Side-chain swaps in a nanobody against a Staphylococcus cytosolic protein

The target is a cytosolic protein from Staphylococcus, or possibly one domain of it: MFSKYKKIEDLEDAYDTEKKKIDIEFQNLNEQRYQLRRENDQSYEAFLYLKSKMNYSDDSNTRMMNIIDQCDREINDYIHHKERKLENYKYEVRKEYLKQTEKIMEAE

The starting nanobody, numbered sequentially along its chain, is: QVQLVESGGGLVQAGGSLRLSCAASGFTFNLPVMYWYRQAPGKEREWVAAITYSGRYTEYADSVKGRFTISRDNAKNTVYLQMNSLKPEDTAVYYCYVASGGEYWGQGTQVTVSA

Computed backbone of the complex, before any changes:
């Protein structure tokens, strides 16, 4: 990833650029979490409205609440999985940066 | 076997606060909605509040909105009802309830609010 950079200043600039890209990707994941949760919250509000207009059984109300709640947990699991992958990439980027830093120091 | 045990009831003056607890065990389903109900002397049992497993989705009866808060701690398998600004009309036996393969009720805890 950084093997082409032979000067420390060029390597530092490349590393800083990659860190900023990673930060933007974390921000994109947070926005995705917010939007998906907002859609699920809107589904819950729609359920409450229909409940106020209809005589749902206690069992049906419980089933609907469970479905909406499970969707929220699936959203959180999905985003957490992508955050873990991005953290692993961040770790590998730092590892490659440190490896190339050492190579530059040895050549001097 | 599902078991529900309420605690935290007692005597309190109007305007005071109590926190009820419901310890739950024996669930075979991953996603129980938990409820609080109450029954005043000579009245029918009435729904008070509900909370989903995650704790994210809650609902309250109009008579308690803004005064009562339902919450849960899944690590302790416990649901709570924080009751603030209590009124004599809140005097009742409070029950926790779950519908999970059947209807399960706790034995109830008495809350008495004196004028």
């Amino acid at each position: 990833m950084f093997s082409k950079y032979k000067k420390i200043e060029d390597l530092e600039d490349a590393y800083d650029t990659e860190k900023k890209k990673i930060d933007i990707e974390f921000q994109n994941l947070n926005e995705q979490r917010y939007q998906l949760r907002r859609e699920n919250d809107q589904s819950y509000e729609a359920f409450l409205y229909l409940k106020s207009k209809m005589n749902y059984s206690d069992d049906s109300n419980t089933r609907m609440m469970n479905i909406i709640d499970q969707c929220d947990r699936e959203i959180n699991d999905y985003i957490h999985h992508k955050e873990r992958k991005l953290e692993n990439y961040k770790y590998e980027v730092r590892k490659e940066y440190l490896k190339q830093t050492e190579k530059i120091m040895e050549a001097e | 076997q599902v078991q529900l045990v309420e605690s935290g009831g007692g005597l309190v003056q109007a305007g005071g606060s109590l926190r009820l607890s419901c310890a739950a065990s024996g669930f075979t389903f991953n996603l129980p909605v938990m409820y609080w109900y109450r029954q005043a002397p000579g009245k029918e049992r009435e729904w008070v509040a509900a909370i989903t497993y995650s704790g994210r989705y809650t609902e309250y009866a109009d008579s308690v909105k803004g005064r009562f808060t339902i919450s849960r701690d899944n690590a302790k398998n416990t649901v709570y009802l924080q009751m603030n600004s209590l009124k004599p009309e809140d005097t009742a036996v409070y029950y926790c309830y779950v519908a999970s393969g059947g209807e399960y009720w706790g034995q109830g805890t008495q809350v008495t609010v004196s004028a």

All structures and binding effects here come from computation rather than measurement.

Against the starting design, the first reference, the variant with V33→N in CDR1 and T52→S in CDR2 loses heavily on predicted affinity. In the reference, V33 rests against target T62 and M65, while T52 contacts M65 and hydrogen-bonds to D69. The variant has no reliable pose. Both swaps remove nonpolar surface beside the methionine, a plausible cause.

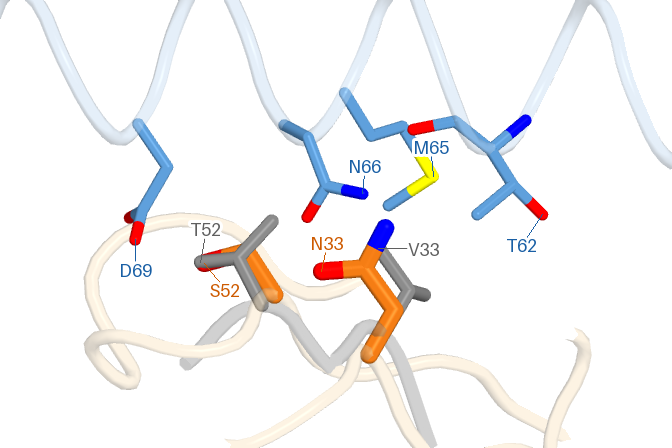
V33→N and T52→S overlaid on the reference pose near T62, M65 and D69, with old side chains gray, new ones orange and target residues blue. Dashes in these pictures mark polar contacts in a single prediction; some don't hold up in repeat predictions, and the text doesn't count them.

Y35→V, T52→N and Y53→H together are predicted to be unfavorable for binding, and the binder's placement becomes uncertain. Valine cannot make the hydrogen bond from Y35 to target T62, and asparagine changes the shape presented to M65 and D69. Y53 only grazes target D69 and R73, so the other swaps are likelier causes.

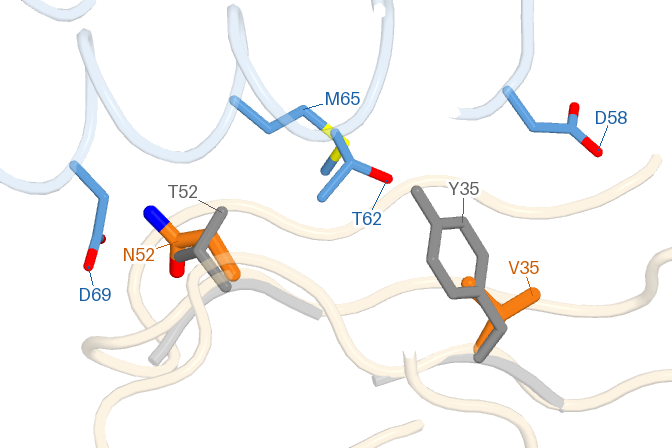
T52→N and Y35→V overlaid on the reference pose near target T62, M65 and D69.

With L31→I, V33→E and Y35→W, all in CDR1, the binder may well bind about as before, but it is modelled in a different pose. The L31 contact with target R73 disappears. E33 hydrogen-bonds to target Y97 and W35 lies against target R94, replacing the contacts at T62 and M65. The tie therefore says little about the original site, and the reference stays.

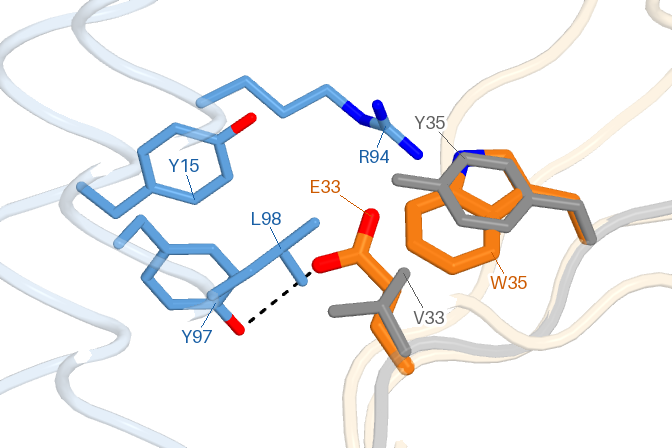
V33→E and Y35→W near target R94 and Y97, with the old binder overlaid on the new pose.

The variant with N30→D and E59→D is predicted to bind more avidly and becomes the reference. In CDR2, the shorter D59 keeps the salt bridge to target K51 and contacts M65 instead of L48. In CDR1, D30 lightly brushes target R73, where N30 had no lasting contact, so charge attraction may contribute. The surrounding fit also shifts: binder V33 trades target T62 for D69, T52 leaves M65, W47 meets K51, and Y35 rests on T62 without its hydrogen bond. Neither swap can be credited alone.

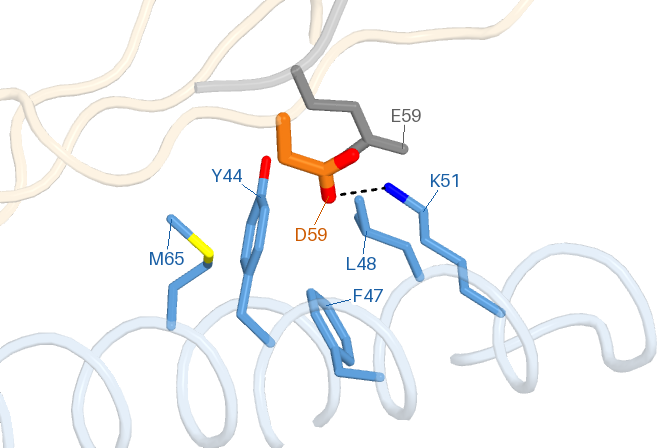
E59→D near target L48, K51 and M65.

After L31→F and Y57→N, predicted binding is sharply reduced, and no dependable pose emerges. Binder L31 has no lasting contact in this reference. Y57, in CDR2, hydrogen-bonds to target N40 and D41 and nestles against Y44, I68 and D72. Asparagine can form hydrogen bonds but probably lacks the reach and surface to replace the ring.

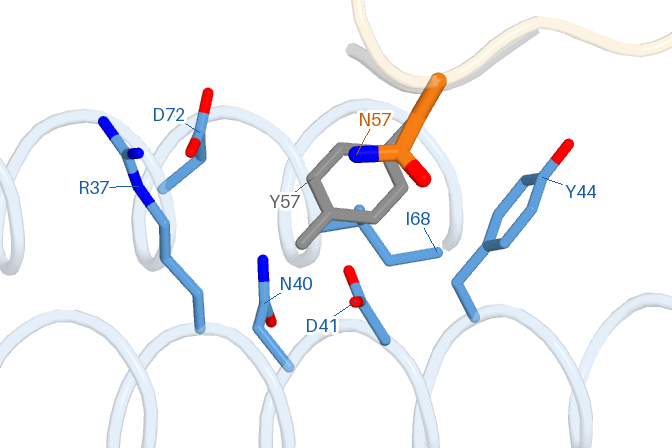
Y57→N overlaid on the reference pose near target N40, D41, Y44 and I68.

The predicted effect of L31→I, T52→A and Y57→I is a large loss of binding, with the pose unresolved. Alanine shortens the side chain that meets target D69. Isoleucine at 57 remains hydrophobic but has no hydroxyl for target N40 and D41, which may matter as much.

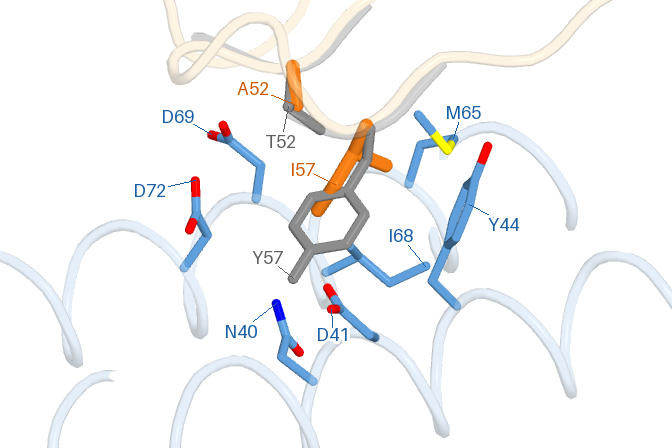
Y57→I and T52→A overlaid on the reference pose near target N40, D41 and D69.

Against the reference, the D30→E and Y35→R variant falls far behind on predicted affinity and cannot be placed reliably. Glutamate preserves the charge near target R73. The more drastic swap puts a flexible cation where an aromatic ring covered target T62, and it is the likelier cause.

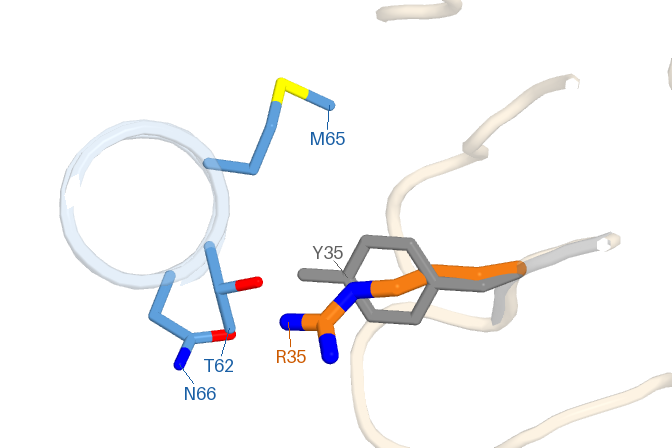
Y35→R overlaid on the reference pose near target T62, M65 and N66.

A50→N and A99→N together are predicted to be favorable, and both enter the reference. In CDR2, N50 only skims target M65, as alanine did. In CDR3, N99 reaches target T62, where alanine had no lasting partner. Binder Y57 also gains a hydrogen bond to the backbone of target D41. These added contacts may explain the gain, though neither swap is tested alone.

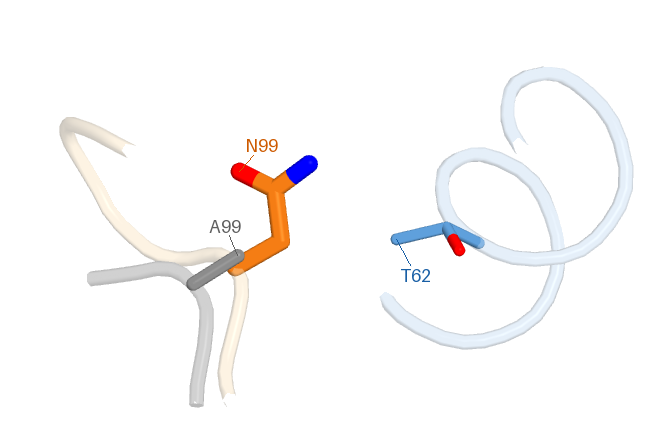
A99→N beside target T62.

With Y35→H and N50→Y, the binder is expected to bind far less avidly, and its pose is uncertain. Histidine offers target T62 a smaller, more polar ring. Tyrosine at 50 may crowd target M65, which both alanine and asparagine already graze.

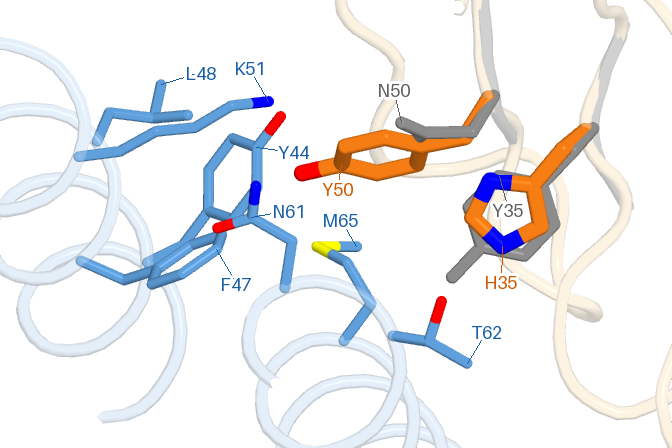
N50→Y and Y35→H overlaid on the reference pose near target Y44, T62 and M65.

The V33→L and R56→H variant is likely to bind much less avidly than the reference, with no trustworthy pose. Leucine may be too long where valine meets target M65 and D69. In CDR2, R56 lies against target R37 despite their like charges and forms a salt bridge with D41. Histidine would ease that repulsion but probably forfeit the bridge.

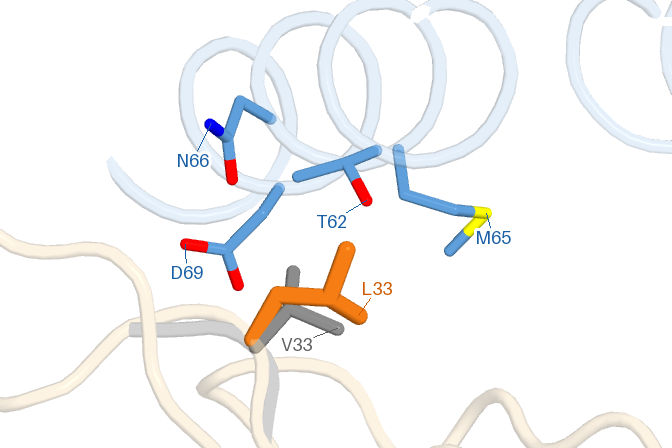
V33→L overlaid on the reference pose near target T62, M65 and D69.

Predicted binding after Y35→I, N50→F and Y57→W is greatly reduced, and the placement is again unclear. The swaps remove the ring over target T62, add bulk beside M65 and take away the hydroxyl available to N40 and D41. Extra hydrophobic surface does not appear to compensate.

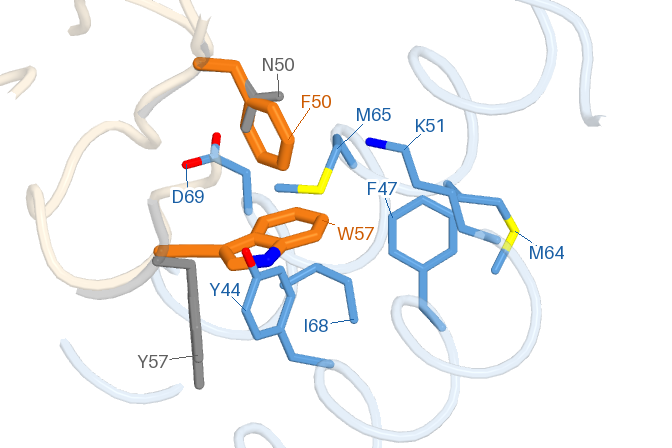
Y57→W and N50→F overlaid on the reference pose near target Y44, M65 and I68.

The computed call for Y35→L with D59→R is a large loss, without a settled pose. Arginine replaces the salt-bridge partner of target K51 with a like charge, which should repel it. The simultaneous loss of the ring at target T62 may contribute.

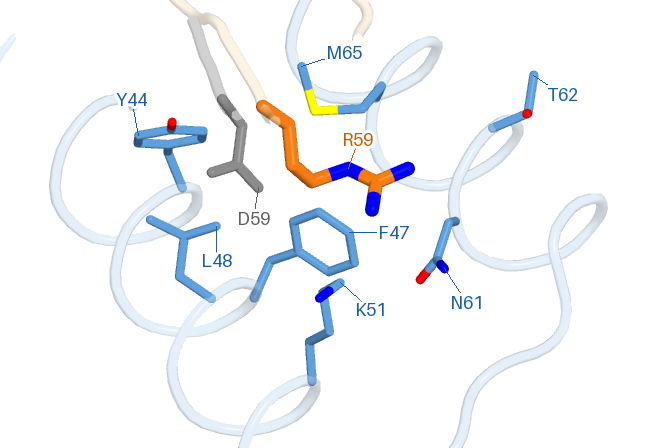
D59→R near target L48, K51 and M65.

Against the reference, the variant with T52→I, R56→Y and Y57→F loses badly on predicted affinity and has no clear pose. These CDR2 swaps remove a hydroxyl beside target D69, the positive charge paired with D41 and the hydroxyl near N40 and D41. Such an acidic surface probably needs polar partners.

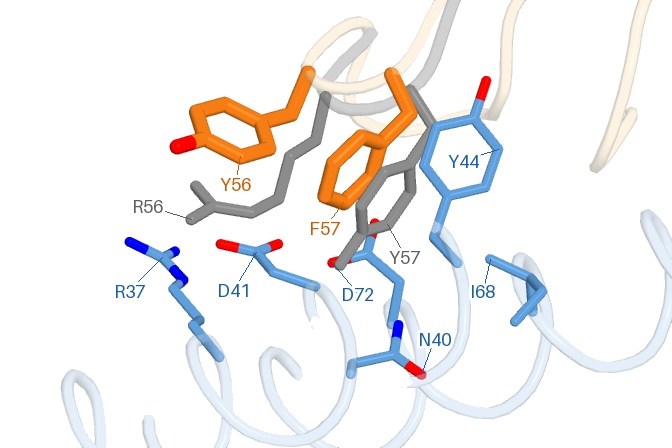
Y57→F and R56→Y overlaid on the reference pose near target R37, N40 and D41.

Y57→W with Y97→A is predicted to be strongly unfavorable, leaving the pose in doubt. Tryptophan is larger than tyrosine and positions its donor differently, so it may miss target N40 and D41. Binder Y97, in CDR3, makes only marginal contact with target T62, though it could help support its own loop.

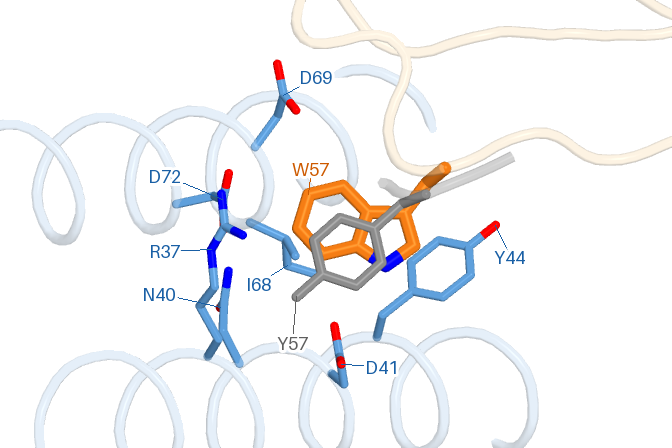
Y57→W near target N40, D41, Y44 and I68.

With V33→S and N99→L, the modelled binder may well bind far less avidly, and it finds no reliable position. Serine offers less nonpolar surface to target M65. Leucine is close to asparagine in size but puts a purely hydrophobic group against target T62. Either mismatch could account for the drop.

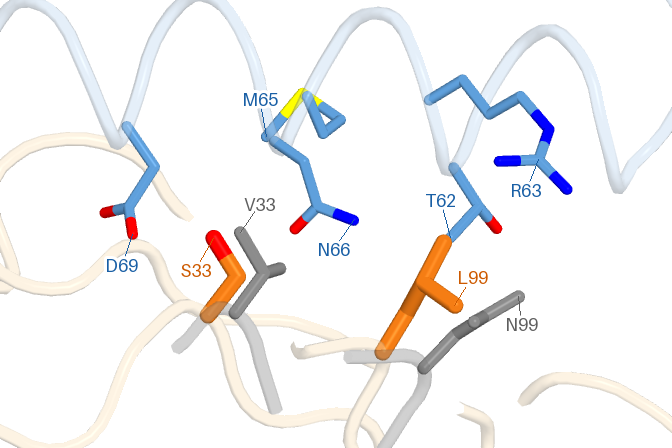
N99→L and V33→S near target T62, M65 and N66.

The variant with L31→I, P32→G and S100→Q is predicted to bind more avidly and becomes the reference. I31, like L31, has no lasting contact, and G32 grazes target D69 and R73 as proline did. In CDR3, Q100 just reaches target R73, unlike serine, and neighboring N99 gains a hydrogen bond to target T62. Glycine may let CDR1 relax, but the contacts explain the gain only in part.

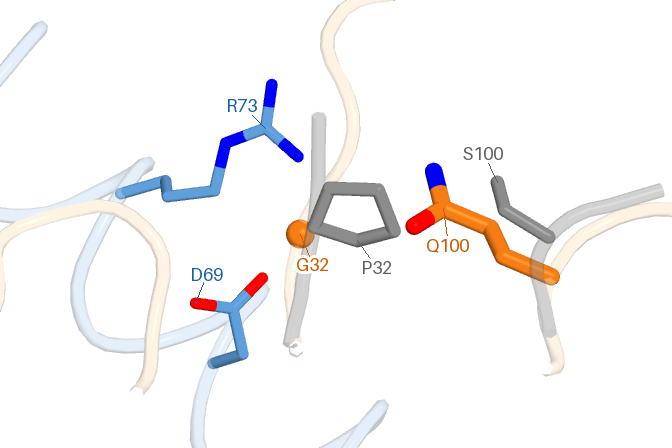
P32→G and S100→Q near target D69 and R73.

After G32→K, S54→A and Y57→F, predicted binding is steeply reduced, with no dependable pose. Lysine adds bulk and charge near target D69 and R73. The other swaps remove the hydroxyls that probably link S54 to target D72 and Y57 to N40 and D41. Keeping the ring at 57 is not enough in this combination.

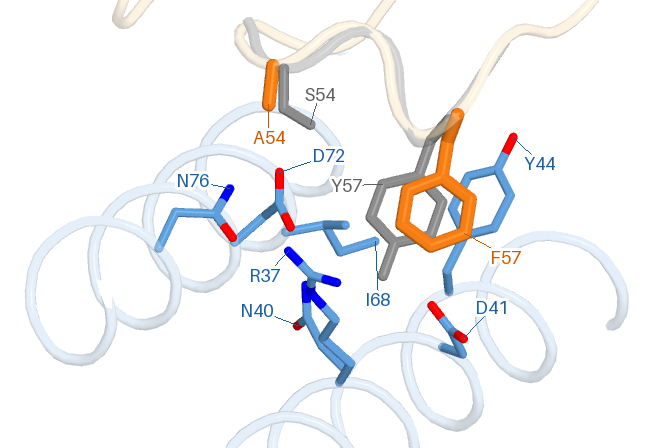
Y57→F and S54→A overlaid on the reference pose near target N40, D41 and D72.

The best design carries N30→D, L31→I, P32→G, A50→N, E59→D, A99→N and S100→Q. It is predicted to bind far better than the start, although its modelled interface is only moderately certain. Its sequence is: QVQLVESGGGLVQAGGSLRLSCAASGFTFDIGVMYWYRQAPGKEREWVANITYSGRYTDYADSVKGRFTISRDNAKNTVYLQMNSLKPEDTAVYYCYVNQGGEYWGQGTQVTVSA

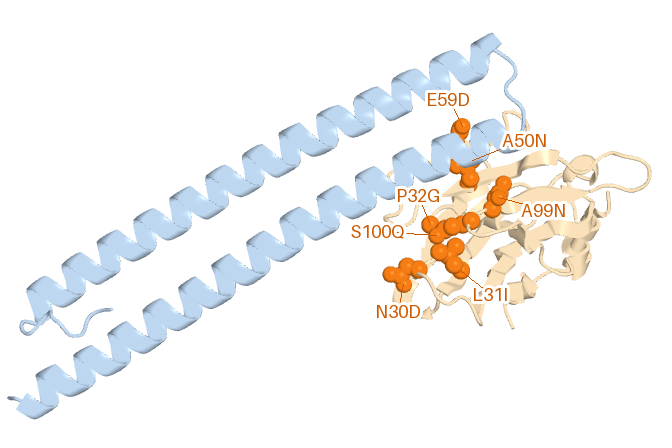
The final complex, with the target pale blue, the binder pale orange and side chains that differ from the start as orange spheres.

On this helical face, the predictions favor a polar CDR2 built around tyrosine at binder position 57, which hydrogen-bonds to target N40 and D41 and fits against Y44 and I68. They favor arginine at 56 for target D41, serine at 54 for D72, threonine at 52 for D69 and aspartate at 59 for K51. Binder Y53 adds a backbone hydrogen bond to target D69 and rests against R73. In the other loops, they favor compact valine at 33 against target M65, tyrosine at 35 over T62, and asparagine at 99, whose residue hydrogen-bonds to T62 and, through its backbone, to N66.

The predicted gains come from modest swaps around a preserved core. The predictions disfavor replacing binder Y57 or T52, placing an aromatic ring at 50 or reversing the charge at 59. Variants that replace V33 or Y35 either lose predicted binding or move to another pose. Because every variant combines swaps, these preferences are inferences rather than isolated effects.